Q: The target is a bacterial protein containing a phosphoribosyltransferase domain, and the binder is a 75-residue minibinder.

Target sequence: MDNLPRPTVRIVSFVNYPTRPPWRKGDLDAIKFVRTVKGRSLGECARPRQLGKLCGLDTKNGGQALEWFARLAALVLSKLRRPLVLVPIPSSDCRIESHMAPHTLRLAQAVATHMKNAVVSDVLRWKQPMRPTHEGGTRDARKLYDELVLIGDLPERTVILIDDVFTTGGHILAAAAKISTAGGHCCDALCVARTVWRPQESRFSITQEMVSHVLTQFPRCPPFENRDGWGSHDF

Starting binder: SRETSSISFDLDGNTLTVTVTVGGKKVKRKYDVSDFIDDDDDDEDDNEFILKDIIIFFSLIVLTNFSSLNFLELS

Predicted starting complex, target first:
């Protein structure tokens, strides 16, 4: 029987992430912020010292960006007024056998430190190595669901999924379906950023949207032209 | 068929425009943010990160003072 659950998930994101050229001068702020929150090195950026100078990042590498995300996310989640469990979406290299925690665990833990009634459960893993989405990995929620495994129990709390960047929501939908199949309640997710395929007027926009399996009509970003140095190196 | 709620930030000089969108209806508020802008010898390229601190502060104001916002509210 192929009666798989088809969840609809309410996703909140905080940054419009323009991963494809052409980039306007200000689009690099969003890119740098997202990379900083993910814990990636800023040494590949053209202006790492200037990045830290105005936003206080020069003494705390990725720590201040992570803390600002965590405070905003906790503020948004406080509207639910109920016991929560924050479940990080595993990064592509987080298999069942992996001893490495996903970087999204750092996101979930940081959010939880600003909340009175939230716990973190790092219980999702991949059956096999997954190709990162920005390197052509699948966005098909059904294929992702088949590869995703719940390796531990969840407390009887409302589940909030935590991820860094979503494009079509395939990973979030797959995780929500896996949790629902296990008897959990998972209708909400928070992401640092959403990928946008067209330039946006606002880089920083706290946006709530409903995502379902039919939302996969968002195309992959088109191949980019190497016009600005930032995008050609990392995306 | 999809519910959309957003808080968007647009800085023009010393004026921050905050747009709250709920169910297609928009409400705008303008704030003087000169207190957040460092008037020391700033690099033009560094101004883009000042907006992060402004957004966090005004997100707190909006989320605490607008009871009609429905981010994750259960009904």
């Amino acid at each position: 029987m192929d009666n798989l659950p088809r969840p609809t998930v309410r996703i909140v994101s905080f940054v419009n992430y323009p991963t494809r050229p052409p980039w306007r001068k200000g689009d690099l702020d969003a890119i740098k912020f997202v990379r900083t929150v993910k814990g990636r090195s800023l040494g590949e950026c053209a202006r790492p010292r200037q990045l830290g100078k105005l936003c206080g990042l020069d003494t705390k590498n990725g720590g201040q960006a992570l803390e600002w995300f965590a405070r905003l996310a906790a503020l948004v989640l406080s509207k639910l007024r109920r016991p929560l469990v924050l479940v990080p979406i595993p990064s592509s290299d987080c298999r069942i056998e992996s001893h490495m925690a996903p970087h999204t665990l750092r996101l979930a833990q940081a959010v939880a430190t600003h909340m009175k009634n939230a716990v973190v459960s790092d219980v999702l893993r991949w059956k096999q190595p997954m190709r990162p989405t920005h390197e052509g990995g699948t966005r098909d929620a059904r294929k992702l669901y088949d590869e995703l495994v719940l390796i531990g129990d969840l407390p009887e709390r409302t589940v909030i999924l935590i991820d860094d960047v979503f494009t079509t929501g395939g990973h979030i939908l797959a995780a929500a379906a896996k949790i629902s199949t296990a008897g959990g309640h998972c209708c909400d997710a928070l992401c640092v950023a959403r990928t946008v395929w067209r330039p946006q007027e606002s880089r920083f926009s706290i946006t709530q949207e409903m995502v379902s399996h039919v939302l996969t009509q968002f195309p992959r970003c088109p191949p980019f032209e190497n016009r600005d140095g930032w995008g050609s190196h990392d995306f | 068929s999809r519910e959309t709620s957003s808080i968007s930030f647009d800085l023009d000089g010393n004026t921050l425009t905050v747009t709250v969108t709920v169910g297609g209806k928009k409400v705008k508020r303008k704030y003087d943010v000169s207190d957040f802008i460092d008037d020391d010898d700033d690099d033009e390229d560094d101004n883009e990160f000042i907006l992060k601190d402004i957004i966090i502060f005004f997100s707190l104001i909006v989320l605490t003072n607008f009871s009609s916002l429905n981010f994750l509210e259960l009904s």

Where does the binder sit?

A: All structures and effects on binding here come from a model's predictions, and none is measured. The binder's first strand pairs with the target strand around I206 and Q208. Its helix lies against target W68, L75 and F204, and its tail reaches target R10, V12 and L80.

Q: What does the binder mutation I7->R do?

A: Computed binding goes down. I7, in the first strand, shares a backbone hydrogen bond with target I206, but the mutant cannot be placed reliably. Arginine has the same backbone groups, so its long, charged side chain may disturb the strand.

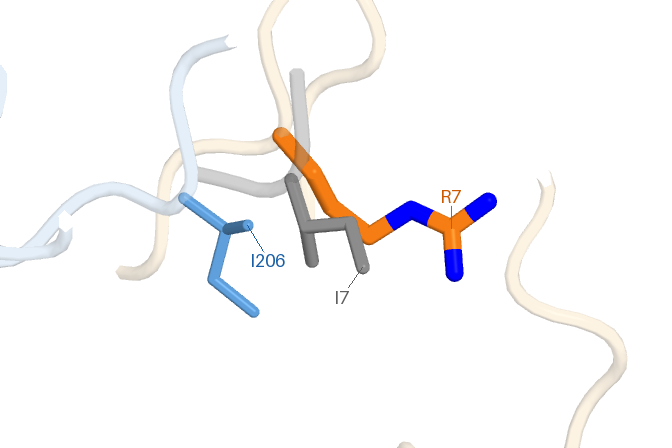
I7->R is shown near target I206, with the old side chain gray, the new one orange and target residues blue. Each close-up shows one of several predicted models, with close polar atoms joined by dashes; the text goes by what most predictions agree on, which may be fewer bonds.

Q: What about I7->L with F9->W?

A: The pair comes out behind in the prediction. The starting I7 pairs with target I206, while F9 touches I206 and hydrogen-bonds through the backbone to target S202. The mutant's placement is uncertain. Leucine favors strands less than isoleucine and tryptophan adds bulk, so either could be responsible.

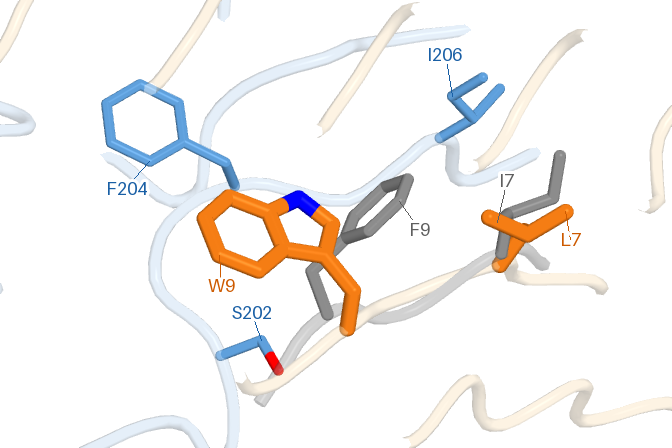
I7->L and F9->W are shown with target S202, F204 and I206.

Q: And S5->K, in the same strand?

A: It is far superior by the score and becomes the current lead. Lysine keeps serine's backbone hydrogen bond to target Q208. The binder shifts, letting F9 pair with target F204 and F71 touch target V12, while L63 loses its hydrogen bond to target K79. Better seating may explain the gain, as no salt bridge to the lysine appears.

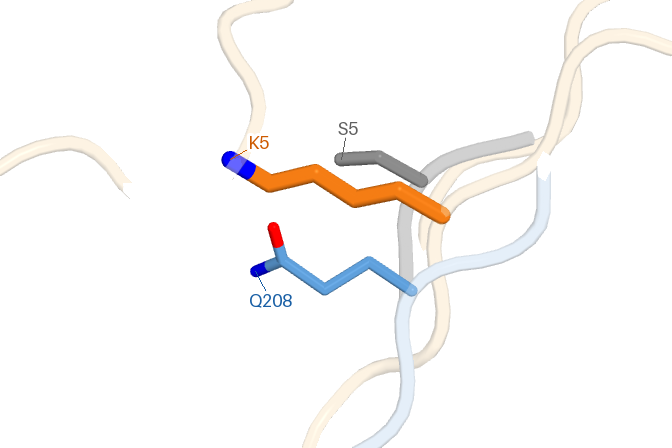
S5->K is shown beside target Q208.

Q: How does T19->I fare on that lead?

A: Computed binding falls. T19, in the second strand, has no consistent target contact, and isoleucine only grazes target E201. The binder moves, and its F49 and K52 lose contact with target Q64 and F33, respectively. Those distant losses may outweigh a new contact between binder E3 and target M210.

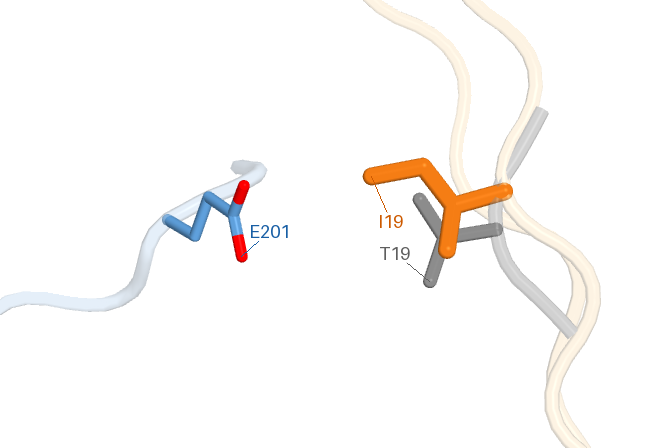
T19->I is shown near target E201.

Q: What happens with K5->T?

A: The mutant is inferior by the score. The backbone bond to target Q208 survives, but the binder shifts and K52 loses its backbone hydrogen bond to target W68. Threonine usually suits strands, yet this position seems to prefer the longer lysine.

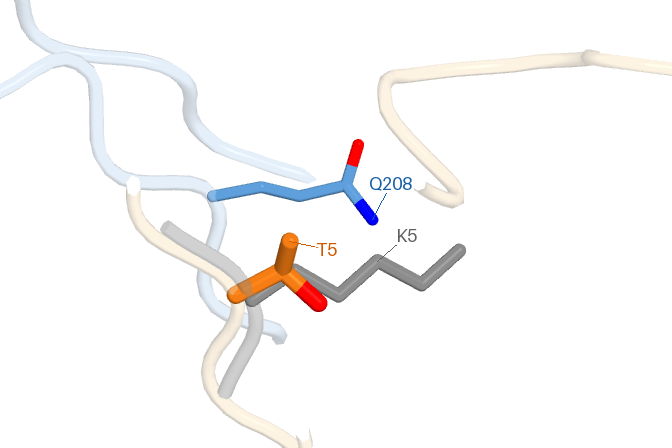
K5->T is shown beside target Q208.

Q: And S6->Y next door?

A: It comes out far behind in the prediction. S6 rests against target T207, whereas the tyrosine mutant has no dependable placement. A large ring plausibly crowds a spot where serine fits.

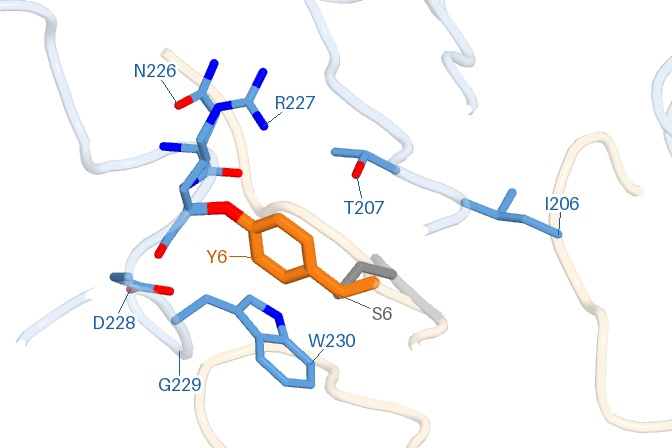
S6->Y is shown with target I206, T207 and N226 through W230.

Q: What does E73->D do in the tail?

A: Computed binding drops. Both residues hydrogen-bond through the backbone to target R10. With the shorter acid the binder shifts: L74 gains contact with R10, but F71 leaves target V12 and K52 loses its bond to target W68. The local contact alone does not explain the decline.

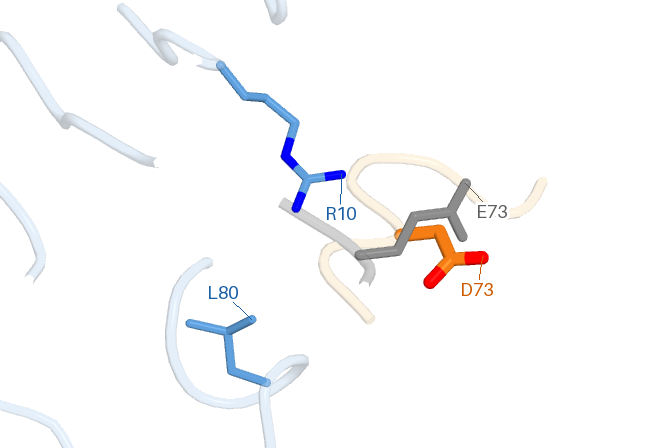
E73->D is shown with target R10 and L80.

Q: How about F71->D, also in the tail?

A: By the score, it is inferior. The phenylalanine nestles among target V12, V76, I206 and Q208, while aspartate makes no lasting contact, and the binder moves. This mostly nonpolar pocket probably offers little to repay stripping water from a charge.

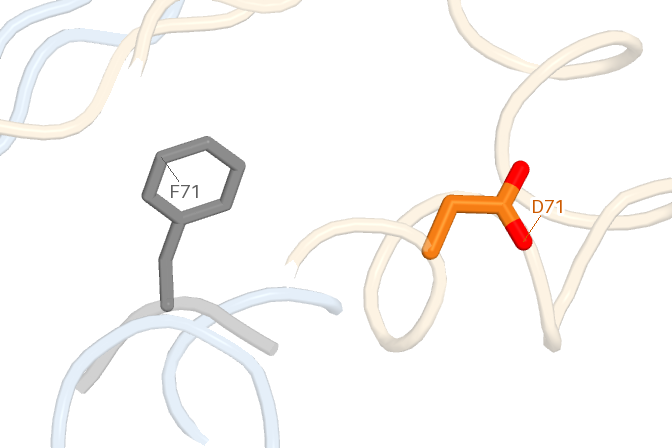
F71->D is shown with the old binder laid onto the new pose and no target residue near enough to draw.

Q: What about I55->D in the helix?

A: The prediction puts it behind the current lead. I55 touches target W68 and F204, but aspartate keeps only W68. Binder I54 and F58 move onto W68 as the pose changes, while K52 loses target F33. These aromatic rings likely suit a hydrophobic neighbor better than an acid.

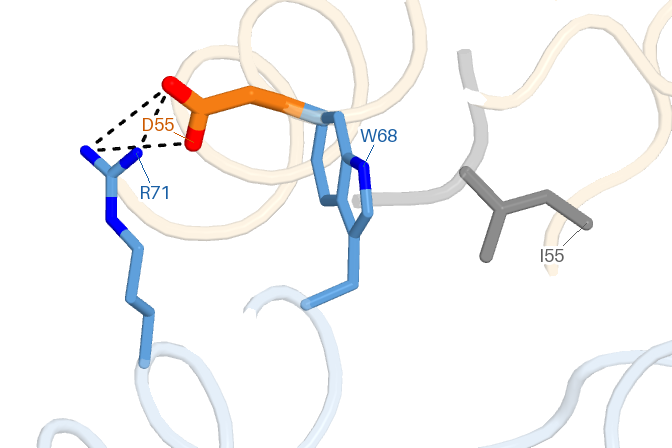
I55->D is shown with target W68 and R71, the old binder laid onto the new pose.

Q: And L60->E, further along the helix?

A: Computed binding goes up sharply, and this mutant becomes the current lead, keeping K5. Glutamate touches target L75 just as leucine does. Elsewhere, binder E3 gains a backbone hydrogen bond to target Q208 and contact with M210, though binder E48 approaches the like-charged target D29. An acid might suit a target helix bearing R71 and K79, but no salt bridge to E60 appears, so the size of the gain is unexplained.

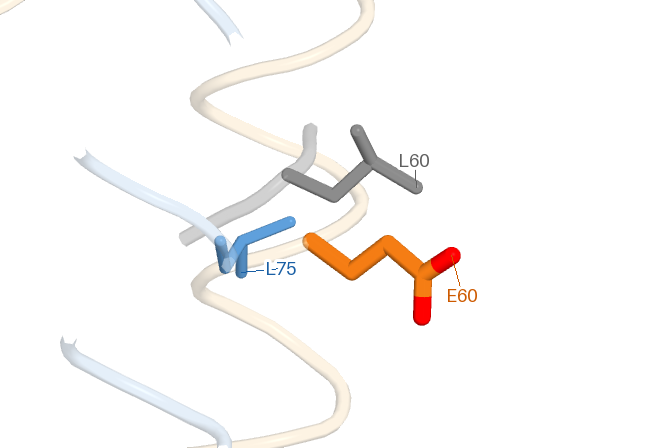
L60->E is shown beside target L75.

Q: What comes of S8->D with E73->M?

A: Together they are inferior by the score. In the strand, S8 hydrogen-bonds to target S205, whereas aspartate touches target S202 instead. In the tail, methionine keeps the backbone bond to target R10 and adds contact with L80. The binder shifts, and F9 loses target F204 and I206. Looser strand pairing is a plausible cause, but neither mutation is isolated.

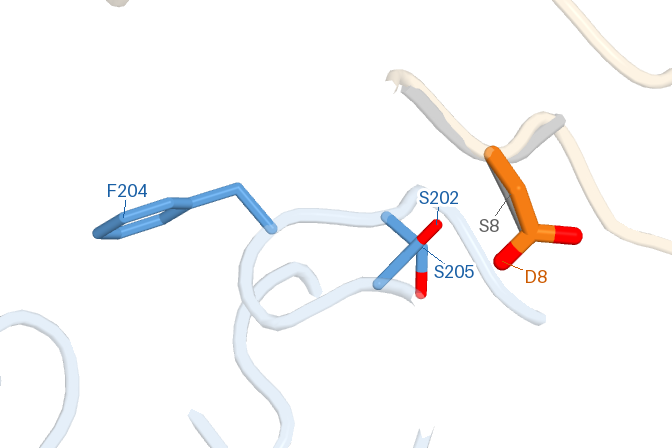
S8->D is shown with target S202, F204 and S205.

Q: And F9->M with E44->W?

A: Computed binding goes down steeply. Methionine keeps the backbone pairing with target F204, touches that residue and bonds to target S202, but gives up phenylalanine's contact with I206. In a binder loop, E44's salt bridge to target K25 gives way to a glancing tryptophan contact with target K32. Binder S8 also loses its bond to target S205. Either mutation, or both, could cause the drop.

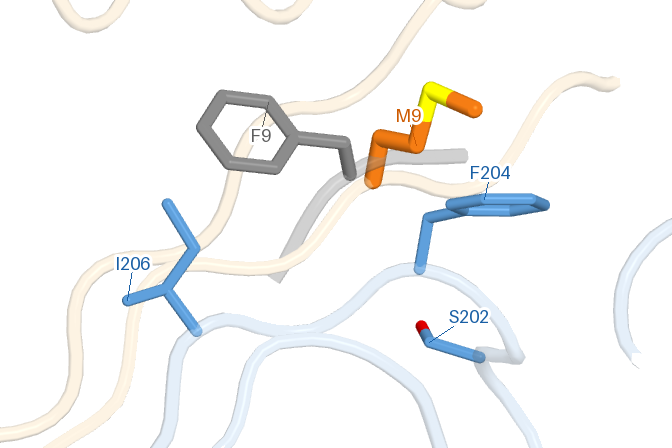
F9->M is shown with target S202, F204 and I206.

Q: How does I7->L do with L63->A?

A: This mutant lands far behind in the prediction. In the current lead, I7 pairs with target I206, and L63 in the helix touches target L75 and V76. The mutant's position is unresolved. Alanine removes hydrophobic bulk, but I7->L is also in the earlier pair that cannot be placed, so the effects cannot be separated.

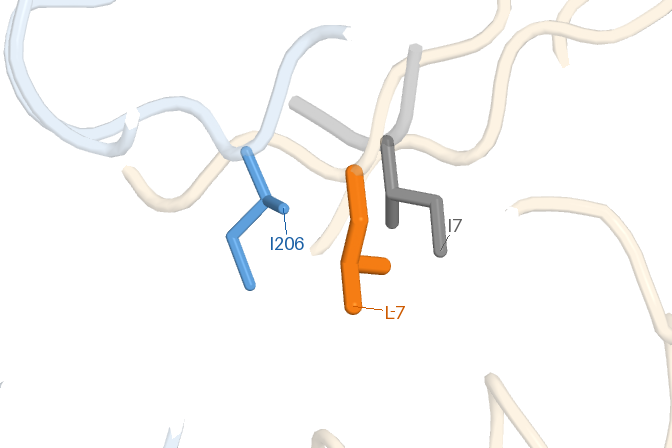
I7->L is shown beside target I206.

Q: What does K5->D do?

A: Computed binding declines. Aspartate keeps the backbone bond to target Q208 but loses the additional contact lysine makes with it in this lead. As the binder shifts, K52 leaves target F204 and L63 leaves target V76. Serine, threonine and aspartate are all short, so lysine's reach may matter, though its charge could too.

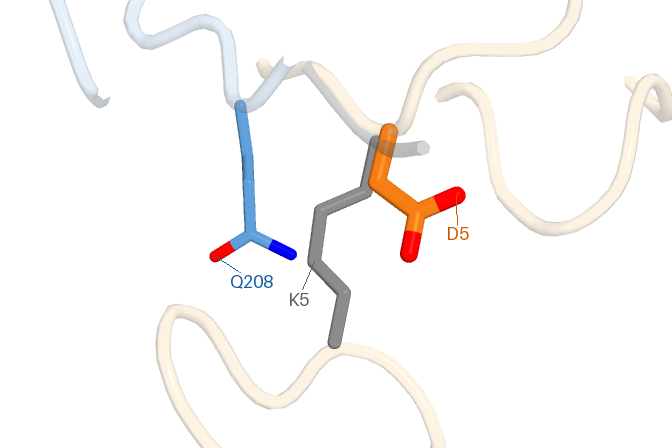
K5->D is shown beside target Q208.

Q: And E3->I with K52->L?

A: The pair comes out ahead in the prediction and becomes the current lead. E3 gives up a salt bridge to target R10, hydrogen bonds to Q208 and contact with M210, while isoleucine touches target T207. The strand pairing extends, with binder R2 joining target M210 and T4 joining Q208, and binder S1 hydrogen-bonds to target E209. In the helix, leucine keeps lysine's contacts with target F33, W68 and F204, including the backbone bond to W68. Isoleucine may favor the longer strand, and leucine may suit the aromatic patch by carrying no charge, but neither earns the credit alone.

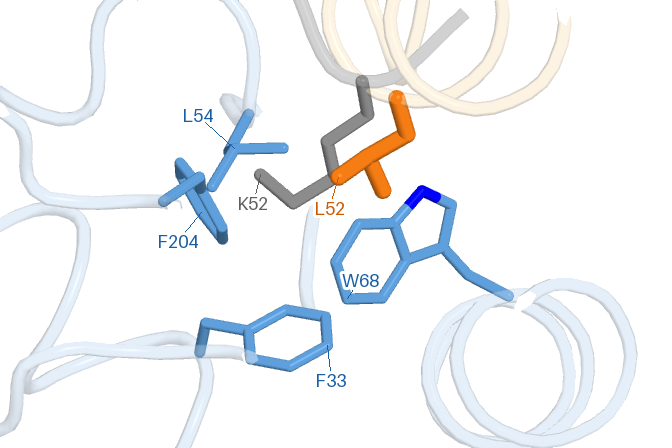
K52->L is shown with target F33, L54, W68 and F204.

Q: Which design is best overall?

A: The one carrying E3->I, S5->K, K52->L and L60->E. It is far superior to the start by the score, and its interface is predicted with confidence.

Final binder: SRITKSISFDLDGNTLTVTVTVGGKKVKRKYDVSDFIDDDDDDEDDNEFILLDIIIFFSEIVLTNFSSLNFLELS

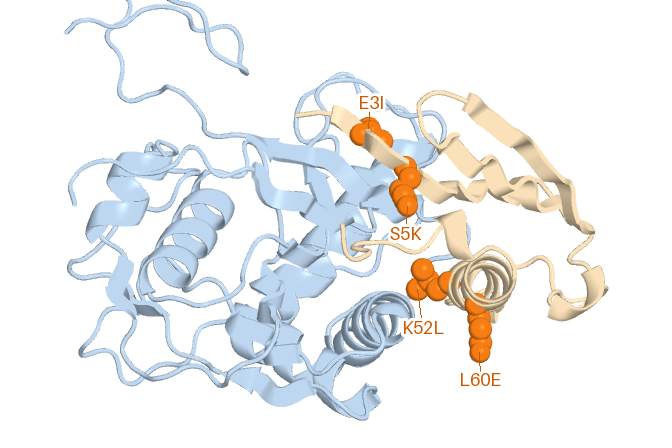
The whole final complex is shown with the target pale blue, the binder pale orange and side chains that differ from the start as orange spheres.

Q: What does this target want from a binder?

A: The predictions favor a strand paired along target F204 to M210, with lysine at binder position 5, a small side chain at 6, and I7, S8 and F9 retained. They favor hydrophobic helix residues at 52 and 55 against target W68 and F204, and glutamate over leucine at 60. In the tail, F71 fills the pocket by target V12 and V76, while L72 and E73 hold target R10 through backbone bonds. Support for I3, S8, F9, L52 and L63 comes only from paired mutations.

The predictions argue against short side chains at binder position 5, tyrosine at 6, arginine at 7, isoleucine at 19, and aspartate at 55, 71 or 73.